Q: The target is a RidA family protein from Alphaproteobacteria: MMSWKFALIGAALLCATALPAAAQRVVPPGQTIFFFSGTTADPLNPAIPAGSPGRMGDTVQQTDSALNKLQGMLAAKGLGFGDVVKATVFLVADPAKGGQMDFAGLNGEWAKRFGTTDQPNRPSRSAFQITQLPLPGALVEVELIAAKQMP

The starting binder is a 71-residue minibinder: SKIHIWRIPFPDDDGDPFYEVDMYTTSDYLTLTELNAEERRYRLQDANGNQILIELYREGGKSKVRVEFKN

Predicted starting complex, target first:
């Protein structure tokens, strides 16, 4: 098994003054850390057959759906987006964007939930392109880590 | 103090995997670091260098967590 120390050190060596990304504070004791499984959109157009164009929607529509689902999953544990400490986003090339990932589309929907007046929290986020997701037509998968002191 | 980790499963997984991890620390916080996002590997570390290595995975269609202590 590769040492965790080397992976973190390697990331830090690329910057003269940069700190390692994603240092997040979790306050003991009694704090619970929640690792939410990767979440993809519901079909935008469920009547369209799986794998066919238009079923899942574009990156904007899929990000909206995935974040709404995650909001519900957070709420089921007594959490909100304000409790999110880390996010990982996997993007697939969007046919509606000339076969490029739609990072601006992701960010537009993201900004409706994070860093707003009513929800000022901006978690650390890693976002990057992958070749494909297992669900046909999926362009976005969001994984969240939240932390909160629970009674 | 003890650390509670919940892995919230994929839709259609059975159950909520819950882990209580006995990490004894006098630190009033832990640092969470992403070591490899695609491999879902993370580290929790206290101010004294005590570490928990965390890997999220699936086995038999269930969401699971592997935890390893390092000093």
């Amino acid at each position: 098994m590769m040492s965790w120390k080397f992976a973190l050190i390697g990331a830090a060596l690329l910057c003269a003054t940069a700190l390692p990304a994603a240092a997040q504070r979790v306050v003991p004791p009694g704090q619970t850390i929640f690792f939410f499984s990767g979440t993809t959109a519901d079909p935008l157009n469920p009547a369209i057959p799986a794998g066919s164009p238009g079923r899942m929607g574009d990156t904007v529509q899929q990000t909206d759906s995935a974040l709404n689902k995650l909001q519900g999953m957070l709420a089921a544990k007594g959490l909100g987006f304000g409790d999110v400490v880390k996010a990982t986003v996997f993007l697939v090339a969007d046919p509606a964007k000339g076969g490029q990932m739609d990072f601006a589309g992701l960010n537009g929907e993201w900004a409706k939930r994070f860093g707003t007046t009513d929800q000022p929290n901006r978690p650390s986020r890693s976002a990057f392109q992958i070749t494909q997701l297992p669900l046909p037509g999926a362009l976005v998968e969001v994984e969240l880590i939240a932390a909160k002191q629970m009674p | 103090s003890k650390i509670h980790i919940w892995r919230i499963p994929f839709p259609d997984d059975d159950g909520d995997p819950f882990y209580e991890v006995d990490m004894y620390t006098t630190s009033d916080y832990l640092t969470l670091t992403e070591l490899n996002a695609e491999e879902r590997r993370y580290r929790l570390q206290d101010a004294n260098g005590n570490q928990i290595l965390i890997e999220l995975y699936r086995e038999g269609g269930k969401s699971k967590v592997r935890v390893e202590f390092k000093n």

A: All structures and binding outcomes here are model predictions, so experiments might show something different.

Q: The first step is W6F. Binder W6 rests against target T32, F34 and K77, and its backbone pairs with I33 and F35. True or false: predicted binding falls below that of the parent sequence, the best design so far.

A: True, it is predicted to bind less well, and no reliable pose emerges. The smaller ring may cover this patch less fully.

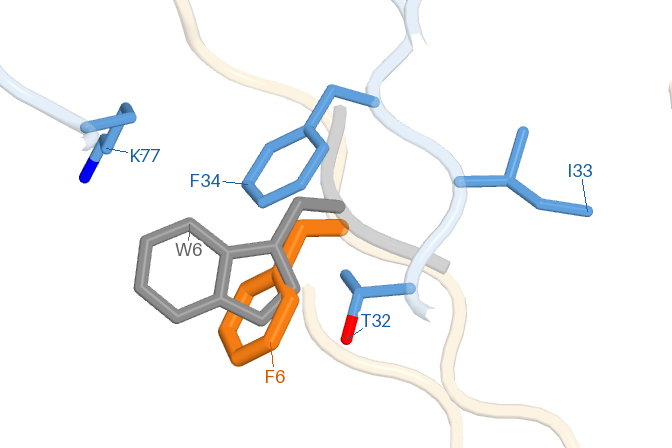
W6F overlaid on the parent pose by target T32, I33, F34 and K77, with the old side chain gray, the new one orange and target residues blue. Dashes in these pictures mark polar contacts in a single prediction; the description keeps to bonds found in a majority of the models.

Q: Binder S1 touches target P29, while R43 has no lasting contact. Where does S1I/R43V stand in predicted binding?

A: Behind the parent sequence. Its placement is uncertain, and neither swap can be singled out.

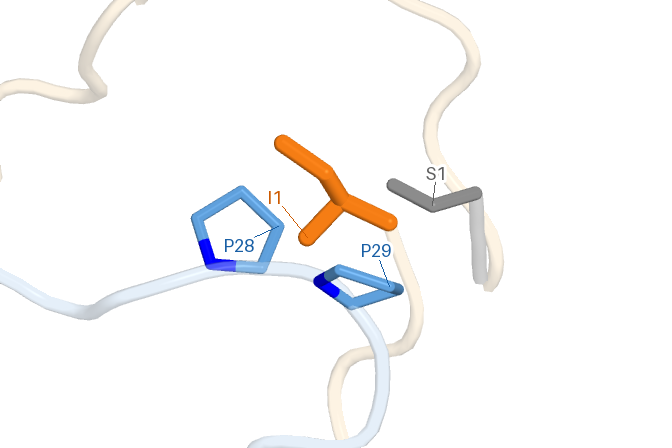
S1I overlaid on the parent pose near target P28 and P29.

Q: I need a binder at least as good as the parent sequence. Does L53I, at a strand position with no regular target contact, clear that bar?

A: No, it is predicted to fall short, with no dependable pose. The contacts do not explain why.

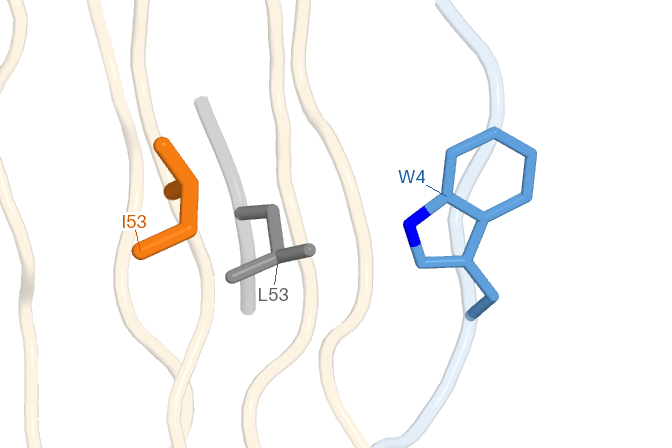
L53I with target W4.

Q: Binder A37 touches target F128, and R40 lies against F90 while forming salt bridges with E141 and E143. A37G/R40Q: keep or toss?

A: Toss; predicted binding worsens and the pose is unresolved. Glutamine lacks the charge for those bridges and glycine loosens the loop, so either could contribute.

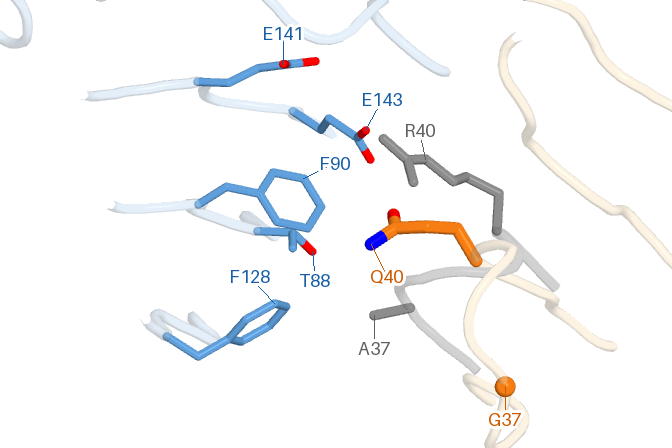
A37G/R40Q near target F90, F128, E141 and E143.

Q: Binder L30 grazes target R25 and V26, and L35 has no consistent partner. Verdict on L30N/L35F?

A: Detrimental in the prediction, with no clear docking arrangement. Such faint contacts offer little explanation.

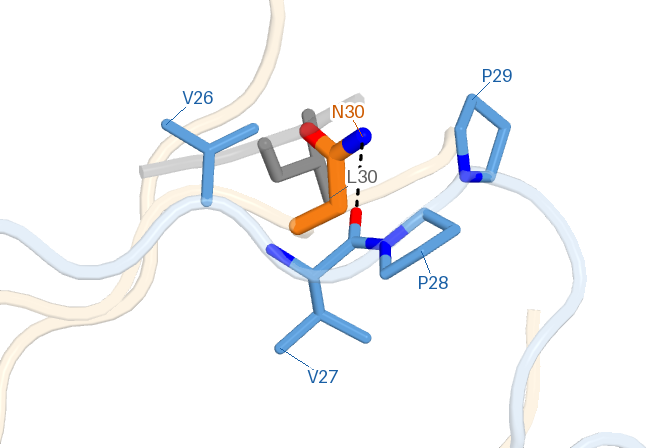
L30N beside target V26, V27, P28 and P29.

Q: Binder L56 leans on target F35. Is predicted binding diminished by L56I?

A: Yes, greatly, and the binder cannot be placed reliably. Isoleucine is just as hydrophobic but branches nearer the backbone, so shape probably matters here.

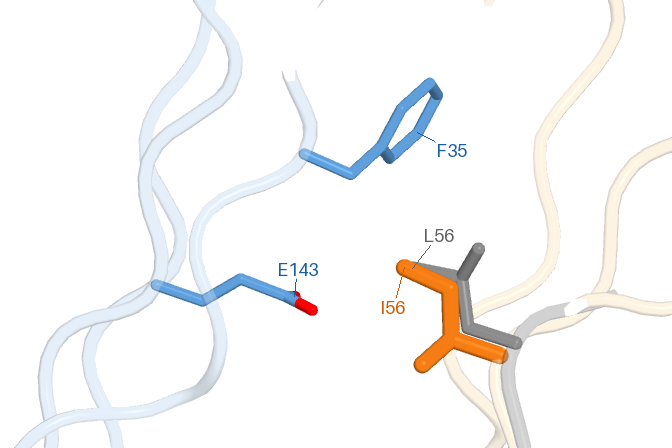
L56I with target F35 and E143.

Q: Binder F10 lies against target S37 and G38, with a backbone hydrogen bond to S37, and A37 meets F128. True or false: F10M/A37T is predicted to bind less well than the parent sequence.

A: True, and its pose is uncertain. Losing a rigid ring or crowding F128 could be responsible.

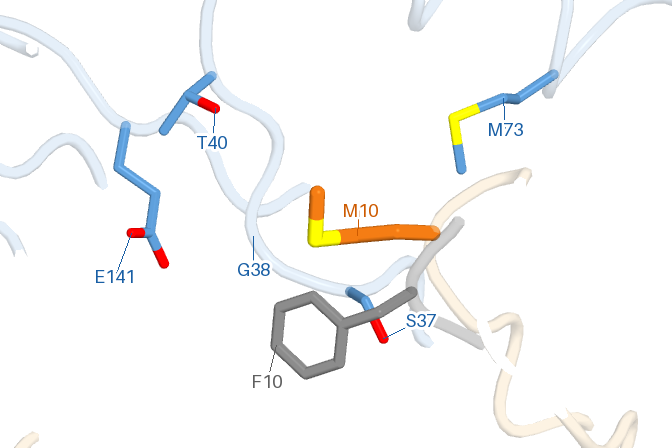
F10M near target S37, G38 and M73.

Q: Binder I8 contacts target F34, F35, F36 and K77, with backbone bonds to F35 and S37. L30 only brushes R25 and V26. Where does I8S/L30I stand?

A: Behind the parent sequence in predicted binding, without a trustworthy pose. Serine offers those aromatic rings little hydrophobic surface, though L30I may share the blame.

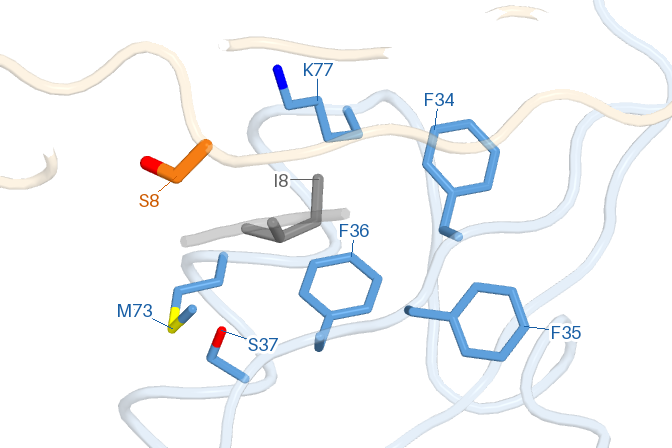
I8S overlaid on the parent pose among target F34, F35, F36 and K77.

Q: Neither binder L35 nor L53 steadily touches the target. Does L35H/L53D at least match the parent sequence?

A: No, it is predicted to fall short, with no settled placement. Polar replacements might disturb the binder's own sheet, but the contacts give no answer.

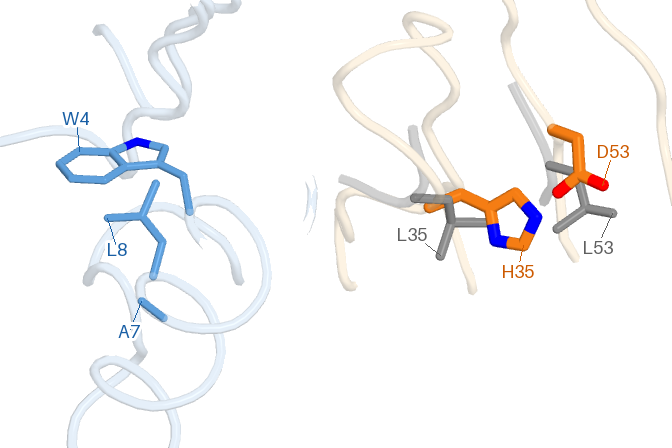
L35H/L53D with target W4, A7 and L8.

Q: Binder E38 touches target F128, and R40 meets F90, E141 and E143. E38K/R40L: keep or toss?

A: Toss; modelled binding worsens and the pose is unclear. Like glutamine, leucine cannot form R40's salt bridges, though the charge reversal at 38 may also matter.

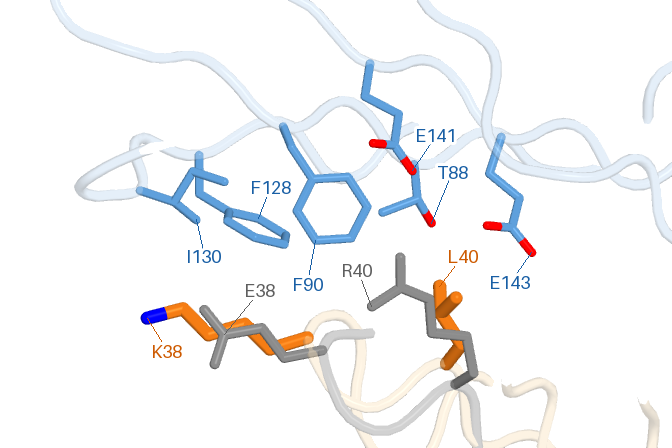
E38K/R40L near target F90, F128, E141 and E143.

Q: Binder W6 sits on target T32, F34 and K77 and pairs with I33 and F35, while P9 grazes S37 and M73. Verdict on W6F/P9I?

A: Strongly beneficial in the prediction, and it becomes the parent sequence. The pose changes: binder I9 takes over the packing on target T32 and F34 and the backbone bonds to I33 and F35, while F6 moves to P28 and P29.

Proline has no backbone NH to donate, so replacing it probably lets the first strand pair in a new register. W6F alone fares worse, which points to P9I or the combination; P9I is not tested alone.

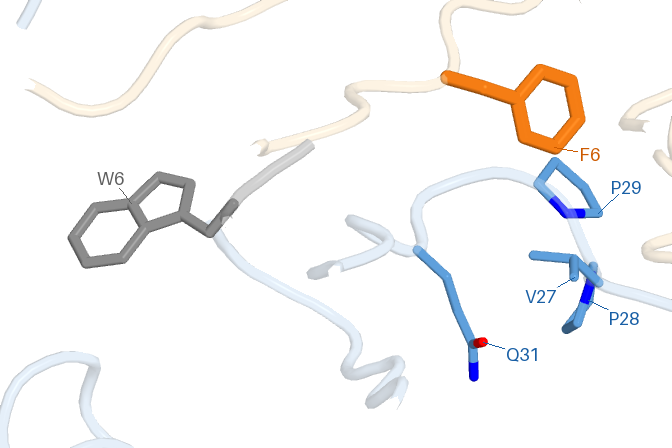
W6F with target V27, P28, P29 and Q31, the old binder overlaid on the new pose.

Q: In this parent sequence, binder F10 rests on target F35. Is predicted binding diminished by F10Y?

A: Yes, sharply. Y10 has no lasting contact and the pose shifts, with binder F18 meeting target F36 as P11 loses it. The added hydroxyl may be hard to accommodate in this hydrophobic spot.

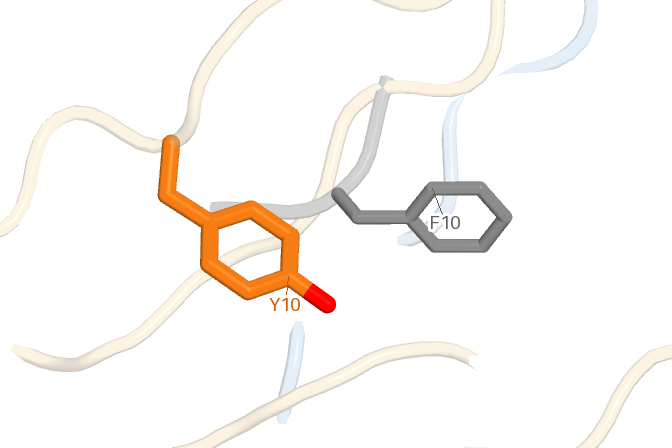
F10Y with the old binder overlaid on the new pose and no target residue close enough to draw.

Q: Binder P11 lies against target F35 and F36. True or false: P11I is predicted to bind less well than the parent sequence.

A: False; it is predicted to bind far better and becomes the parent sequence. I11 nestles against target F34 and F36 and makes backbone hydrogen bonds with F35 and S37. Binder Y42 also gains contact with target E143. Freeing the backbone NH likely extends the strand pairing, while isoleucine suits both the strand and the neighbouring rings.

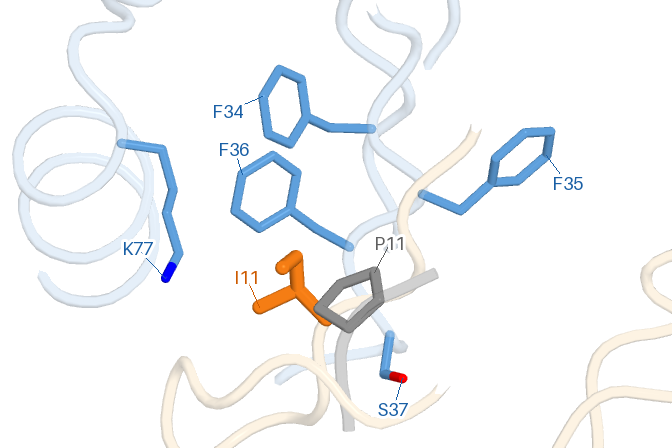
P11I with target F34, F35, F36 and S37.

Q: Binder I11 has those backbone bonds and touches target F34 and F36, while T25 brushes target L8. Where does I11Q/T25I stand?

A: Behind the parent sequence in predicted binding. Q11 keeps the backbone bonds and F36 but loses F34, and I25 has no regular contact. This suggests that hydrophobic packing matters alongside pairing, although T25I could contribute.

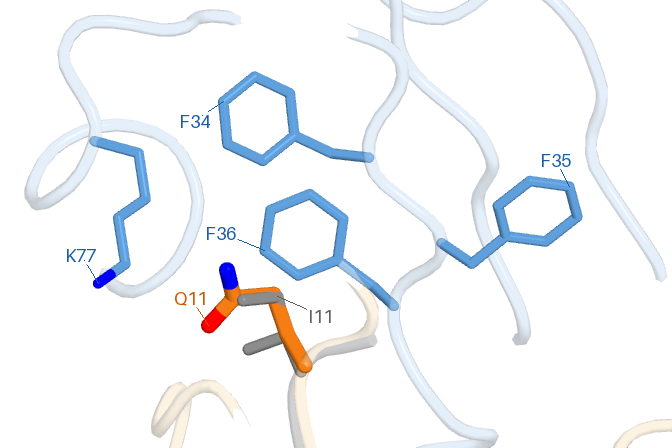
I11Q with target F34, F35, F36 and K77.

Q: Binder R40 still contacts target F90 and bridges to E141 and E143. Does R40K at least match the parent sequence?

A: Yes, it roughly matches it in the prediction, and the parent sequence stays. K40 retains F90 and the E141 bridge but loses the E143 bridge, and binder L56 loses target F35. A long, positive side chain with one bridge appears sufficient.

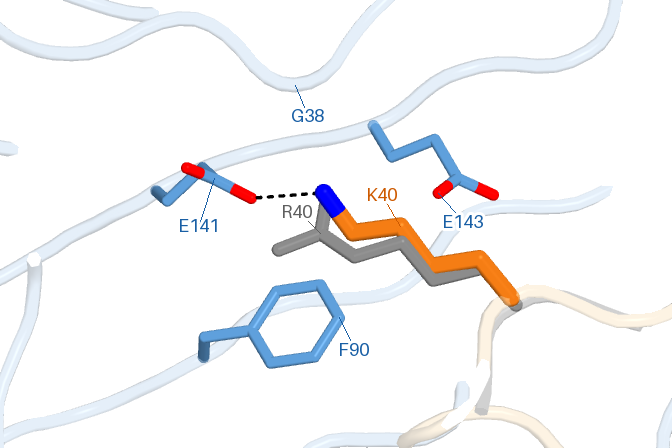
R40K with target F90, E141 and E143.

Q: Binder V21 just reaches target W4, and R43 has no steady partner. V21I/R43E: keep or toss?

A: Either; predicted binding is about the same, so the parent sequence stands. Neither new residue holds a target contact, which may be why even a charge reversal is tolerated.

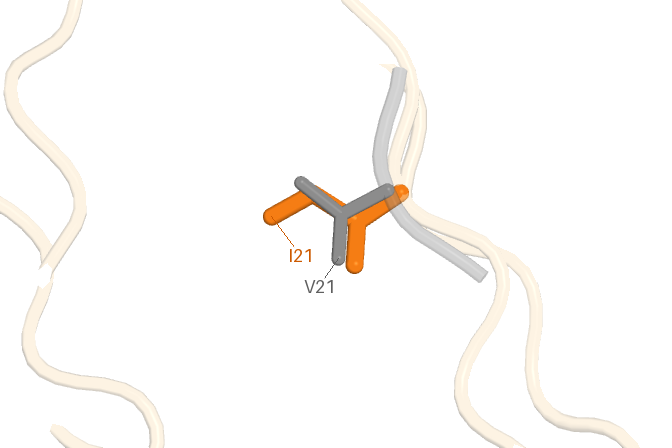
V21I with the old binder overlaid on the new pose and no target residue near enough to show.

Q: Binder D46 ends a strand and A47 begins a loop, neither in regular contact with the target. Verdict on D46H/A47V?

A: Detrimental to predicted binding. The new residues make no lasting contacts either, so the interface does not explain the loss.

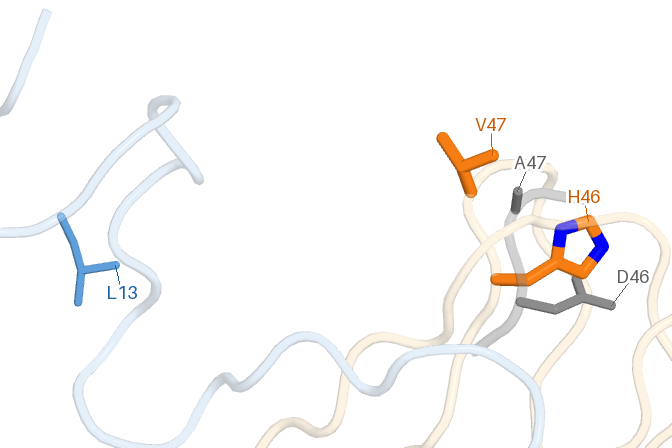
D46H/A47V with target L13.

Q: In the binder's loops, D14 grazes target M73 and N48 touches G10. Is predicted binding diminished by D14A/N48I?

A: No, it is essentially undiminished, and the parent sequence stays. A14 still skims M73, while I48 loses G10, a contact that seems dispensable.

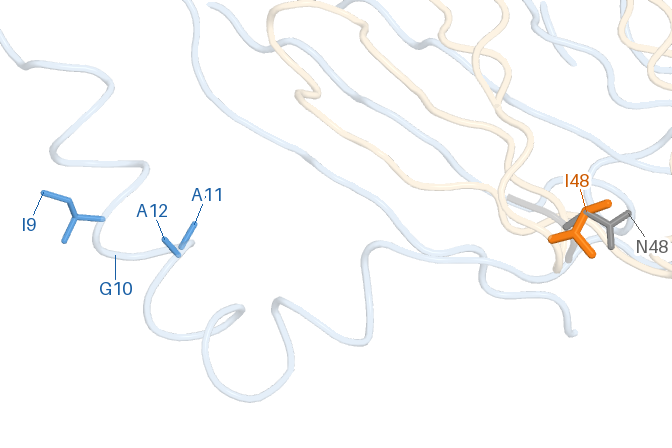
N48I near target I9, G10, A11 and A12.

Q: Which design is best overall?

A: The starting binder with W6F/P9I/P11I, predicted to bind far better than the start and with a confidently modelled interface: SKIHIFRIIFIDDDGDPFYEVDMYTTSDYLTLTELNAEERRYRLQDANGNQILIELYREGGKSKVRVEFKN

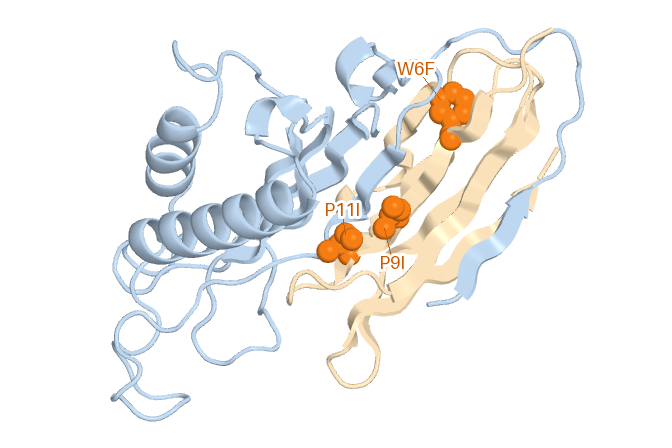
The final complex, with the target pale blue, the binder pale orange and the changed side chains as orange spheres.

Q: What does this target want from a binder?

A: The predictions favor a strand that pairs with the target's backbone from I33 to S37, through binder R7, I9 and I11. Positions 9 and 11 do best with isoleucine, which offers a backbone NH and hydrophobic bulk against target F34 and F36. Phenylalanine at 10 and leucine at 56 suit target F35, and F6 covers V27 to P29. Position 40 favors arginine or lysine beside target F90 and E141. Binder E20 and D22 also pair with the target's N-terminal strand, and E34 bridges to K86, though no step tests these.

The predictions disfavor proline at 9 or 11, tyrosine at 10 and, in the starting pose, isoleucine at 56. Paired swaps also caution, less firmly, against a polar residue at 11 or an uncharged one at 40.